# Nanobody substitutions against a GatB/YqeY domain protein

Our target was a GatB/YqeY domain-containing protein from an Acidobacteriota bacterium.

Target sequence: MKSREKTTVNVLRMILSDLHNRKIAAGEDLDKEQIVAALRTAVKQRREAAEQFSQGGRQDRAEAELGEIEVIKAYLPKLLESDELSAAVDEAIANTGASLPSDMGKVMGQLMSRYQGRVDGKLANALVRQRLAG

Starting nanobody, numbered sequentially: QVQLVESGGGSAQPGGSLRLSCAVSGSILIILFLGWFRQAPGKQRELVARITAAGGSTNYADSVKGRFTISRDNGWNTVYLQSNSLKPEDSAVYYCNVEGASLADLEEHSYWGQGTQVTVSS

Predicted starting complex, target first:
């Protein structure tokens, strides 16, 4: 109980320190999208570390990394589900008037701004690219 | 901007039960802990129960273990203390507490409610 509590708190305090450093480096307050992106980067880094530990025979360290991921995920907004994302992409294309692959940036920009961290960027990019190609 | 409002206090007989609630509102970026403290007249404020917001790990004062249960809702907007098998020694002002970091400064702060009186008569 107390050691799991300490692990949870320590992970979150490390994240707060990282966010604070990012705010200093940016020279301005972070917006919600930037905070969510930082949290997703922290998840990605730990997932990569867990894979490396597992491949190196250090399953105890891999499991520790996966446990930290679960703590961080509690503070992330839930991603749009497949149907929701598809509808959001169609809406963004319609709202921007996009018709060509060169319009990708404005579609993605609106999509990310409207849903603030709830969009899987790789999936959204693939869907928008598919829609604009034809 | 953070507000904590306790409810559910009052009088109970020994062996009785009360359910305390705390509504949490305002902007907190990351909540680390949700908890209950109490203070009897002439005594220091003491931890009763605490729960991590993520993971739901709980910690209790020895004097309440097995009798009190802390919980919170999925959105972390409300924290509860189910107080069973009440004793006169449990009489105190109960305070809701949140430890968290605000969006405004990304610094950890301790937030407190106004308190709710629990009185267990003998």
């Amino acid at each position: 109980m107390k050691s799991r509590e300490k692990t949870t708190v320590n992970v979150l305090r490390m994240i707060l320190s990282d966010l604070h450093n990012r705010k200093i480096a940016a020279g301005e307050d972070l917006d919600k999208e930037q905070i969510v992106a930082a949290l997703r980067t922290a998840v990605k880094q730990r997932r990569e570390a867990a894979e490396q530990f597992s491949q190196g025979g250090r399953q105890d360290r891999a499991e520790a990394e996966l446990g930290e991921i679960e703590v961080i995920k509690a503070y992330l907004p839930k991603l749009l589900e497949s149907d929701e994302l598809s509808a959001a992409v169609d809406e963004a294309i319609a709202n921007t008037g996009a018709s060509l692959p060169s319009d990708m940036g404005k579609v993605m920009g609106q999509l990310m701004s409207r849903y603030q961290g709830r969009v899987d960027g790789k999936l959204a990019n693939a869907l928008v690219r598919q829609r604009l190609a034809g | 901007q953070v507000q904590l409002v306790e409810s559910g206090g009052g009088s109970a007989q020994p062996g009785g039960s009360l359910r305390l609630s705390c509504a949490v509102s305002g902007s907190i970026l990351i909540i680390l802990f949700l908890g209950w403290f109490r203070q009897a007249p002439g005594k220091q404020r003491e931890l009763v129960a605490r729960i991590t917001a993520a993971g739901g790990s709980t910690n209790y004062a020895d004097s309440v273990k097995g009798r009190f249960t802390i919980s919170r809702d999925n959105g972390w907007n409300t924290v509860y203390l189910q107080s069973n098998s009440l004793k006169p020694e449990d009489s105190a002002v109960y305070y809701c507490n949140v430890e968290g970091a605000s969006l405004a400064d990304l610094e950890e702060h301790s937030y407190w409610g106004q308190g709710t009186q629990v009185t267990v008569s003998s």

None of these binders was made or tested; every structure and binding effect is a prediction.

## L29M/F33V

The L29M/F33V variant lost much of its predicted affinity. In the binder's CDR1, L29 had rested against target I35, and F33 against target E5 and V9. The variant could not be placed reliably. Valine may have been too small to replace the ring, though this pair alone could not show that.

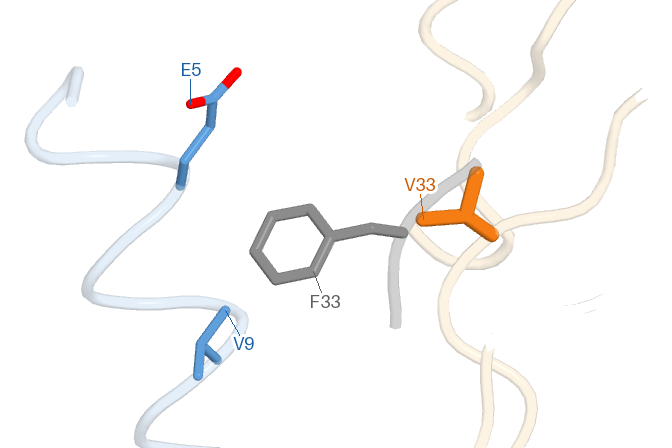
F33V beside target E5 and V9, with the old side chain gray, the new one orange and target residues blue. Only one of the repeated predictions is pictured each time, with dashes for its possible hydrogen bonds; a bond that most other predictions lack is treated as absent in the text.

## S57D

Next we looked at S57D, which was predicted to enhance binding. In CDR2, serine had only grazed target E5. Aspartate lay against target R4 and E5 and formed a salt bridge with R4, the likely source of the gain. This design became the current lead.

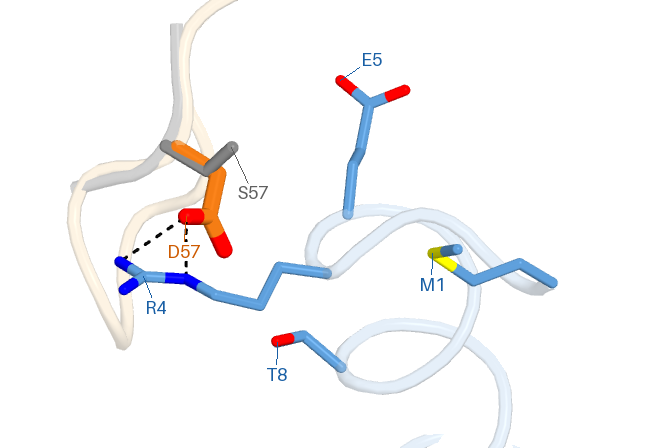
S57D with target M1, R4, E5 and T8.

## I30A/L32Y

After I30A/L32Y, modelled binding fell far below the current lead. Binder I30 had contacted target L16 and Y75, while L32 brushed target V9, L12 and R13. No dependable pose emerged. Either losing hydrophobic bulk or introducing a hydroxyl could have been responsible.

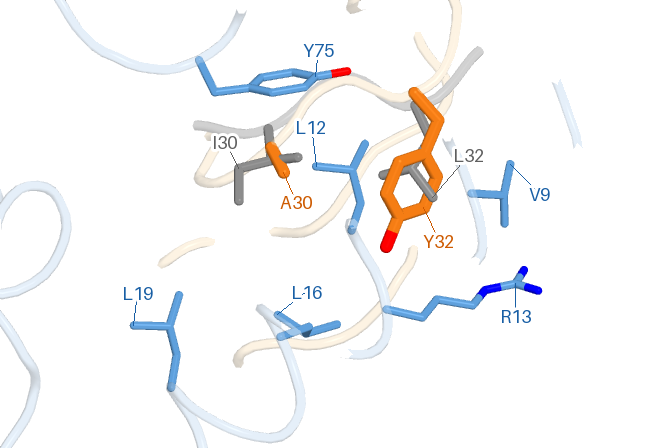
I30A/L32Y with target V9, L12, R13, L16, L19 and Y75.

## L32P/D57F

The L32P/D57F variant suffered a large loss of predicted affinity, and its position on the target was uncertain. Phenylalanine could not keep the salt bridge to target R4, and proline may have distorted CDR1.

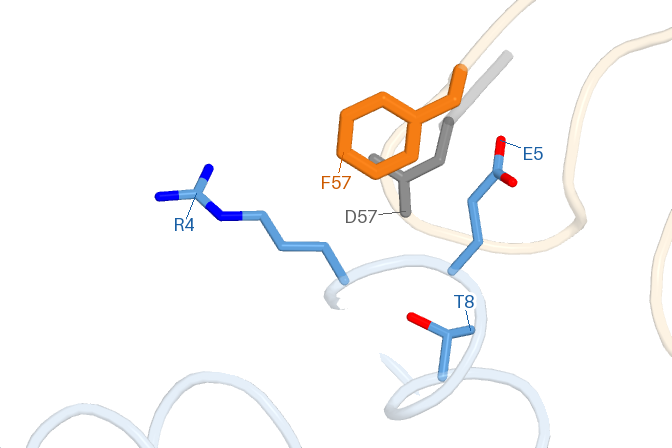
D57F with target R4, E5 and T8.

## L32R/D57Y

For L32R/D57Y, the prediction was sharply reduced binding, again without a trustworthy pose. The charge pairing with target R4 was removed, and a positive side chain went where leucine had bordered target L12 and R13. Either change could have hurt.

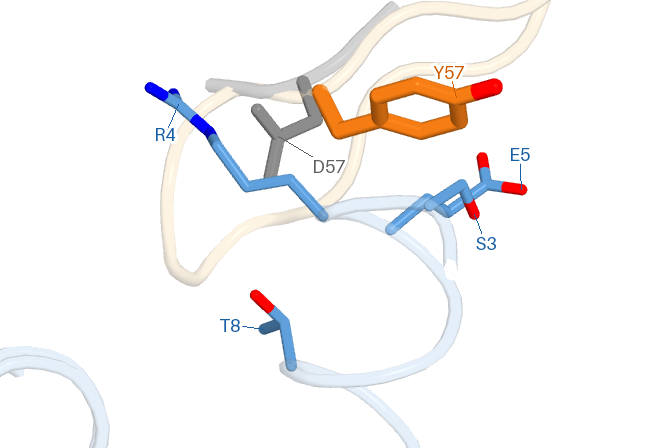
D57Y, laid onto the earlier design's pose, with target S3, R4, E5 and T8.

## L29M/N59K

With L29M/N59K, modelled binding stayed about level. Methionine gave up the contact with target I35, and neither residue at CDR2 position 59 touched the target steadily. Binder E108 also lost target L16. We kept the current lead, but the tolerance of L29M here pointed to F33V as the earlier problem.

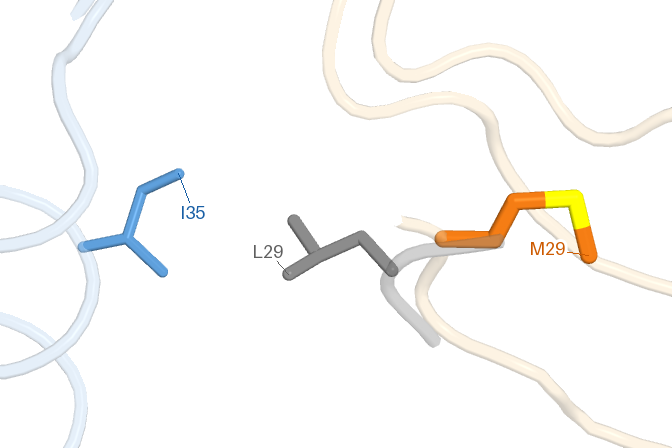
L29M with target I35.

## L29S/L106F

The L29S/L106F variant gained predicted affinity and became the current lead. Serine let go of target I35. In CDR3, L106 had touched target L19 and K23; phenylalanine kept those and reached target H20, L30 and I35.

Backbone hydrogen bonds appeared from binder A104 to target K23 and from binder D105 to target H20, while binder D57 lost target E5 and binder E108 lost target L16. The ring's wider coverage plausibly helped, although both substitutions came together.

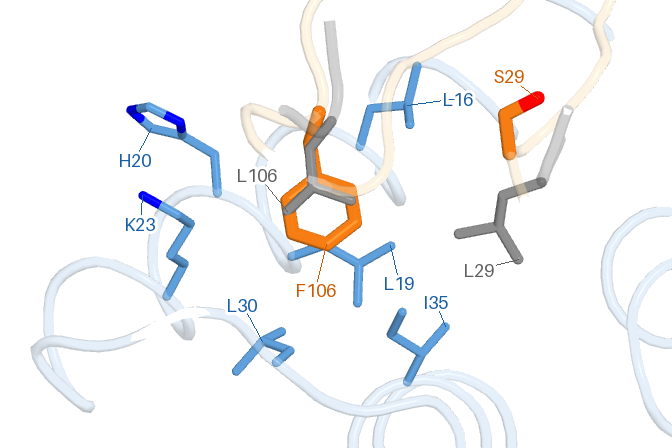
L29S/L106F with target L16, L19, H20, K23, L30 and I35.

## D57S/F106L

We then examined D57S/F106L, predicted to reduce binding. Serine only skimmed target R4 and E5, with no salt bridge. Leucine retreated to target L19 and K23, and binder D105 lost its hydrogen bond to target H20. A new contact between binder L32 and target R13 apparently did not compensate, so D57 and F106 stayed.

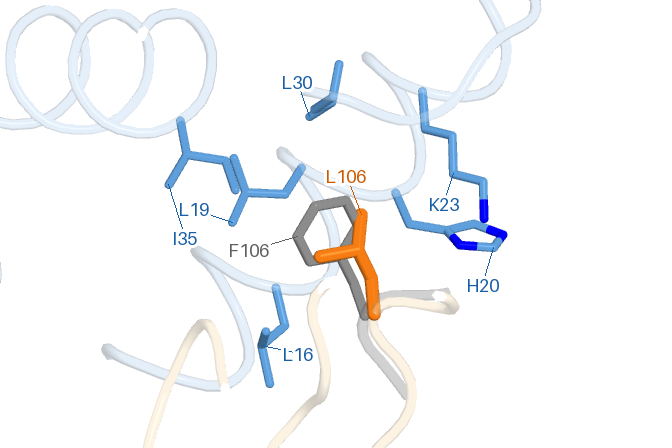
F106L with target L16, L19, H20, K23, L30 and I35.

## I31Y/E108Y

Following I31Y/E108Y, computed binding dropped steeply, and no reliable complex formed. Binder I31 had hydrogen-bonded to target Y75 through its backbone, which tyrosine could in principle also do. Binder E108, in CDR3, had formed a salt bridge with target R13, which tyrosine could not. That loss was a plausible but unisolated cause.

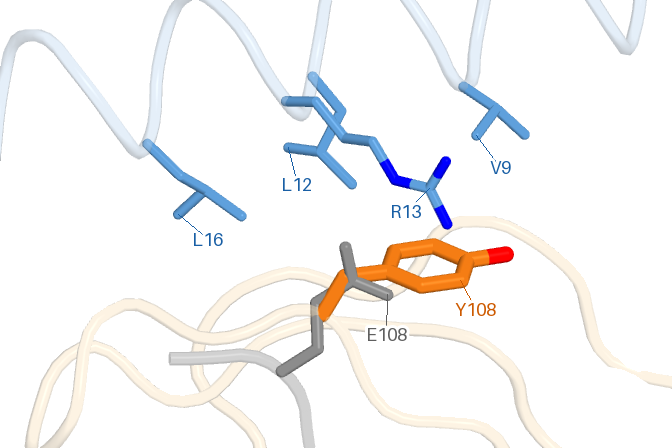
E108Y with target V9, L12, R13 and L16.

## L32F/A104S

The L32F/A104S variant gained affinity in the prediction. Binder L32 had been touching target L12; phenylalanine covered target V9 as well. In CDR3, serine only grazed target K23, where alanine had made a backbone hydrogen bond. Better hydrophobic coverage seemed the likelier explanation, and both substitutions entered the current lead.

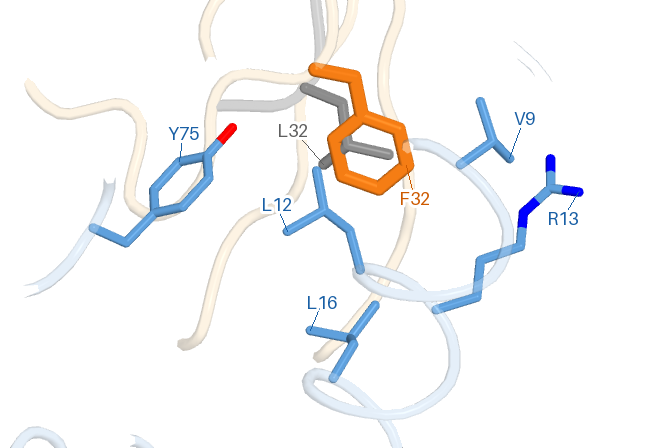
L32F with target V9, L12, R13, L16 and Y75.

## F32L/R50D

The prediction for F32L/R50D was greatly reduced binding. Leucine still reached target V9 and L12, plus R13. In CDR2, binder R50 had formed a salt bridge with target E5; aspartate paired with target R4 instead.

Binder A54 gained a backbone hydrogen bond to target T8 but lost target Y75, binder D57 shifted from target R4 to K6, and binder F33 lost target E5. Since earlier leads had tolerated leucine, the charge reversal was the stronger suspect.

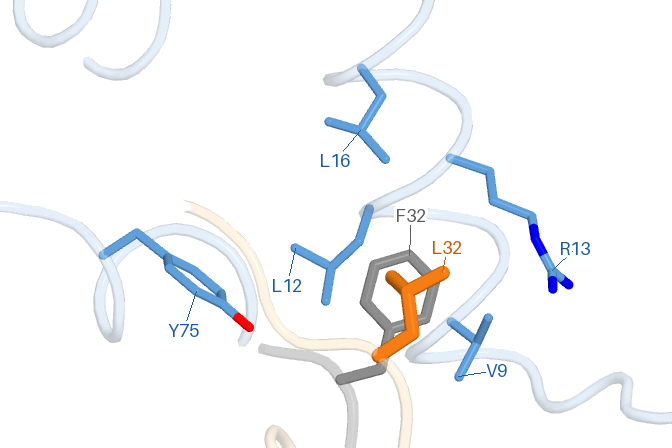
F32L with target V9, L12, R13, L16 and Y75.

## A54I/T58Q

After A54I/T58Q, both in CDR2, modelled binding moved far downward. Alanine had sat against target V71 and Y75, and isoleucine added target T8, L12 and A74. Glutamine lost threonine's faint touch on target K2, and binder D57 stopped resting against target R4. Crowding may have shifted the loop, but the contacts did not clearly explain so large a drop.

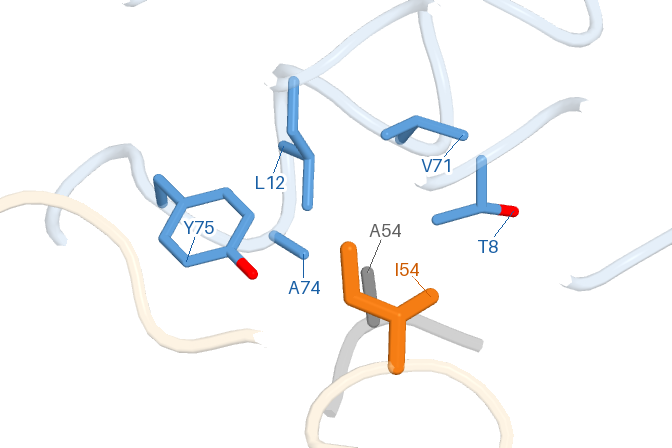
A54I with target T8, L12, V71, A74 and Y75.

## I30Y

The I30Y variant lost predicted affinity. Binder I30 had lain against target L12 and Y75; tyrosine kept Y75 but traded L12 for L19. Binder F32 lost target V9, although binder N59 gained a hydrogen bond to target E5. The larger ring probably disturbed the fit of CDR1, and isoleucine stayed.

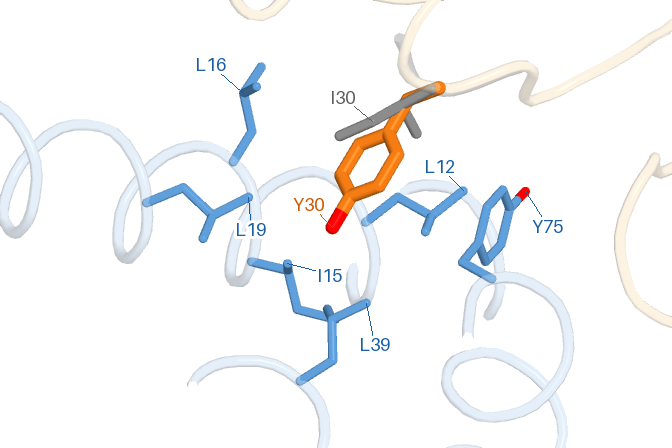
I30Y with target L12, I15, L16, L19, L39 and Y75.

## R50L

We looked at R50L, and the prediction was much weaker binding with no credible pose. Leucine could not replace the salt bridge to target E5. This substitution came alone and, together with R50D, suggested that the positive charge was an anchor.

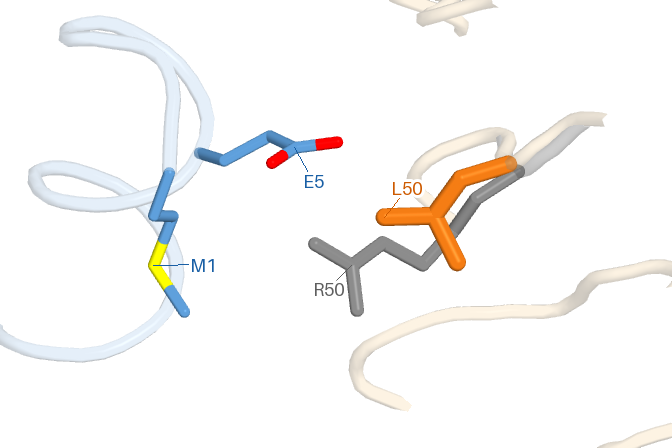
R50L, laid onto the earlier design's pose, with target M1 and E5.

## F32H/F106Y

With F32H/F106Y, computed binding fell a long way, and the binder could not be positioned with confidence. Binder F32 had covered target V9 and L12, and F106 had covered target L16, L19, H20 and K23. Both replacements were more polar rings, perhaps ill suited to these largely hydrophobic patches, but their effects could not be separated.

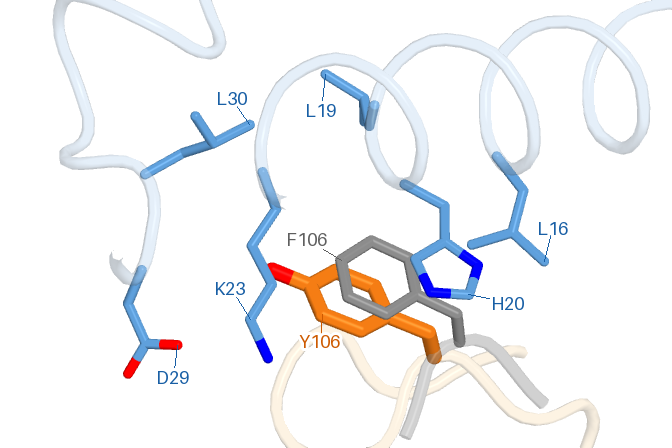
F106Y, laid onto the earlier design's pose, with target L16, L19, H20, K23, D29 and L30.

## G55T

The G55T variant gained predicted affinity and became the current lead. In CDR2, glycine had made no steady contact. Threonine lightly touched target T8 and V71, and binder T52 settled against T8. Those contacts were modest, so threonine may also have helped by steadying the loop.

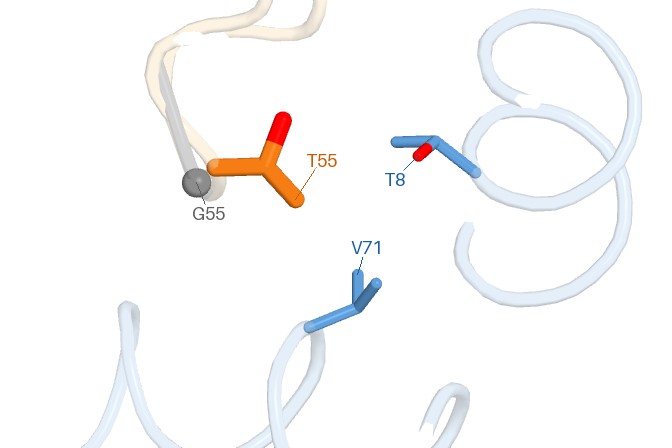
G55T with target T8 and V71.

## What this target wants from a binder

The best design carried L29S/L32F/G55T/S57D/A104S/L106F. It was predicted to bind far better than the start, with a confidently modelled interface.

Final sequence: QVQLVESGGGSAQPGGSLRLSCAVSGSISIIFFLGWFRQAPGKQRELVARITAATGDTNYADSVKGRFTISRDNGWNTVYLQSNSLKPEDSAVYYCNVEGASLSDFEEHSYWGQGTQVTVSS

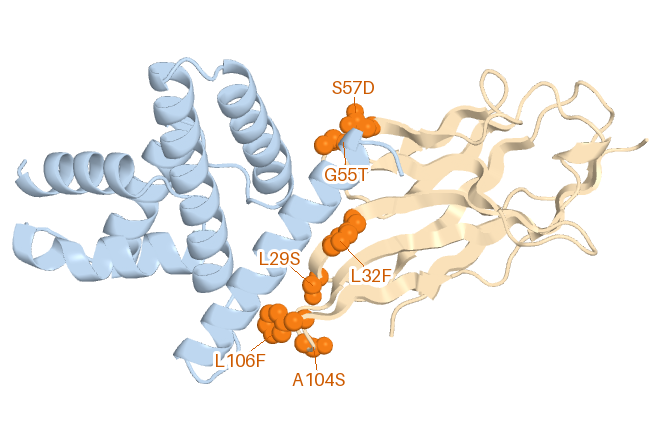
The final complex, with the target pale blue, the binder pale orange and side chains differing from the start as orange spheres.

The predictions favored complementary charges: binder R50 with target E5, D57 with target R4, and E108 with target R13. Every design that removed one of these fared worse, although only positions 50 and 57 were ever changed alone.

They also favored hydrophobic coverage of the target's helices. On the binder, that meant isoleucine at 30 against target L12 and Y75, phenylalanines at 32 and 33 around target V9, and phenylalanine at 106 across target L16, L19, H20 and K23. Binder A101 and L103 extended that coverage, while the I31 backbone, A54 and framework W76 met target Y75. Threonine suited binder position 55, and position 29 needed no target contact.

The predictions disfavored tyrosine at binder position 30 and, on evidence from paired substitutions only, alanine at 30, valine at 33, added bulk at 54, proline or polar side chains at 32, and tyrosine at 106. Extra contacts alone did not guarantee better predicted binding.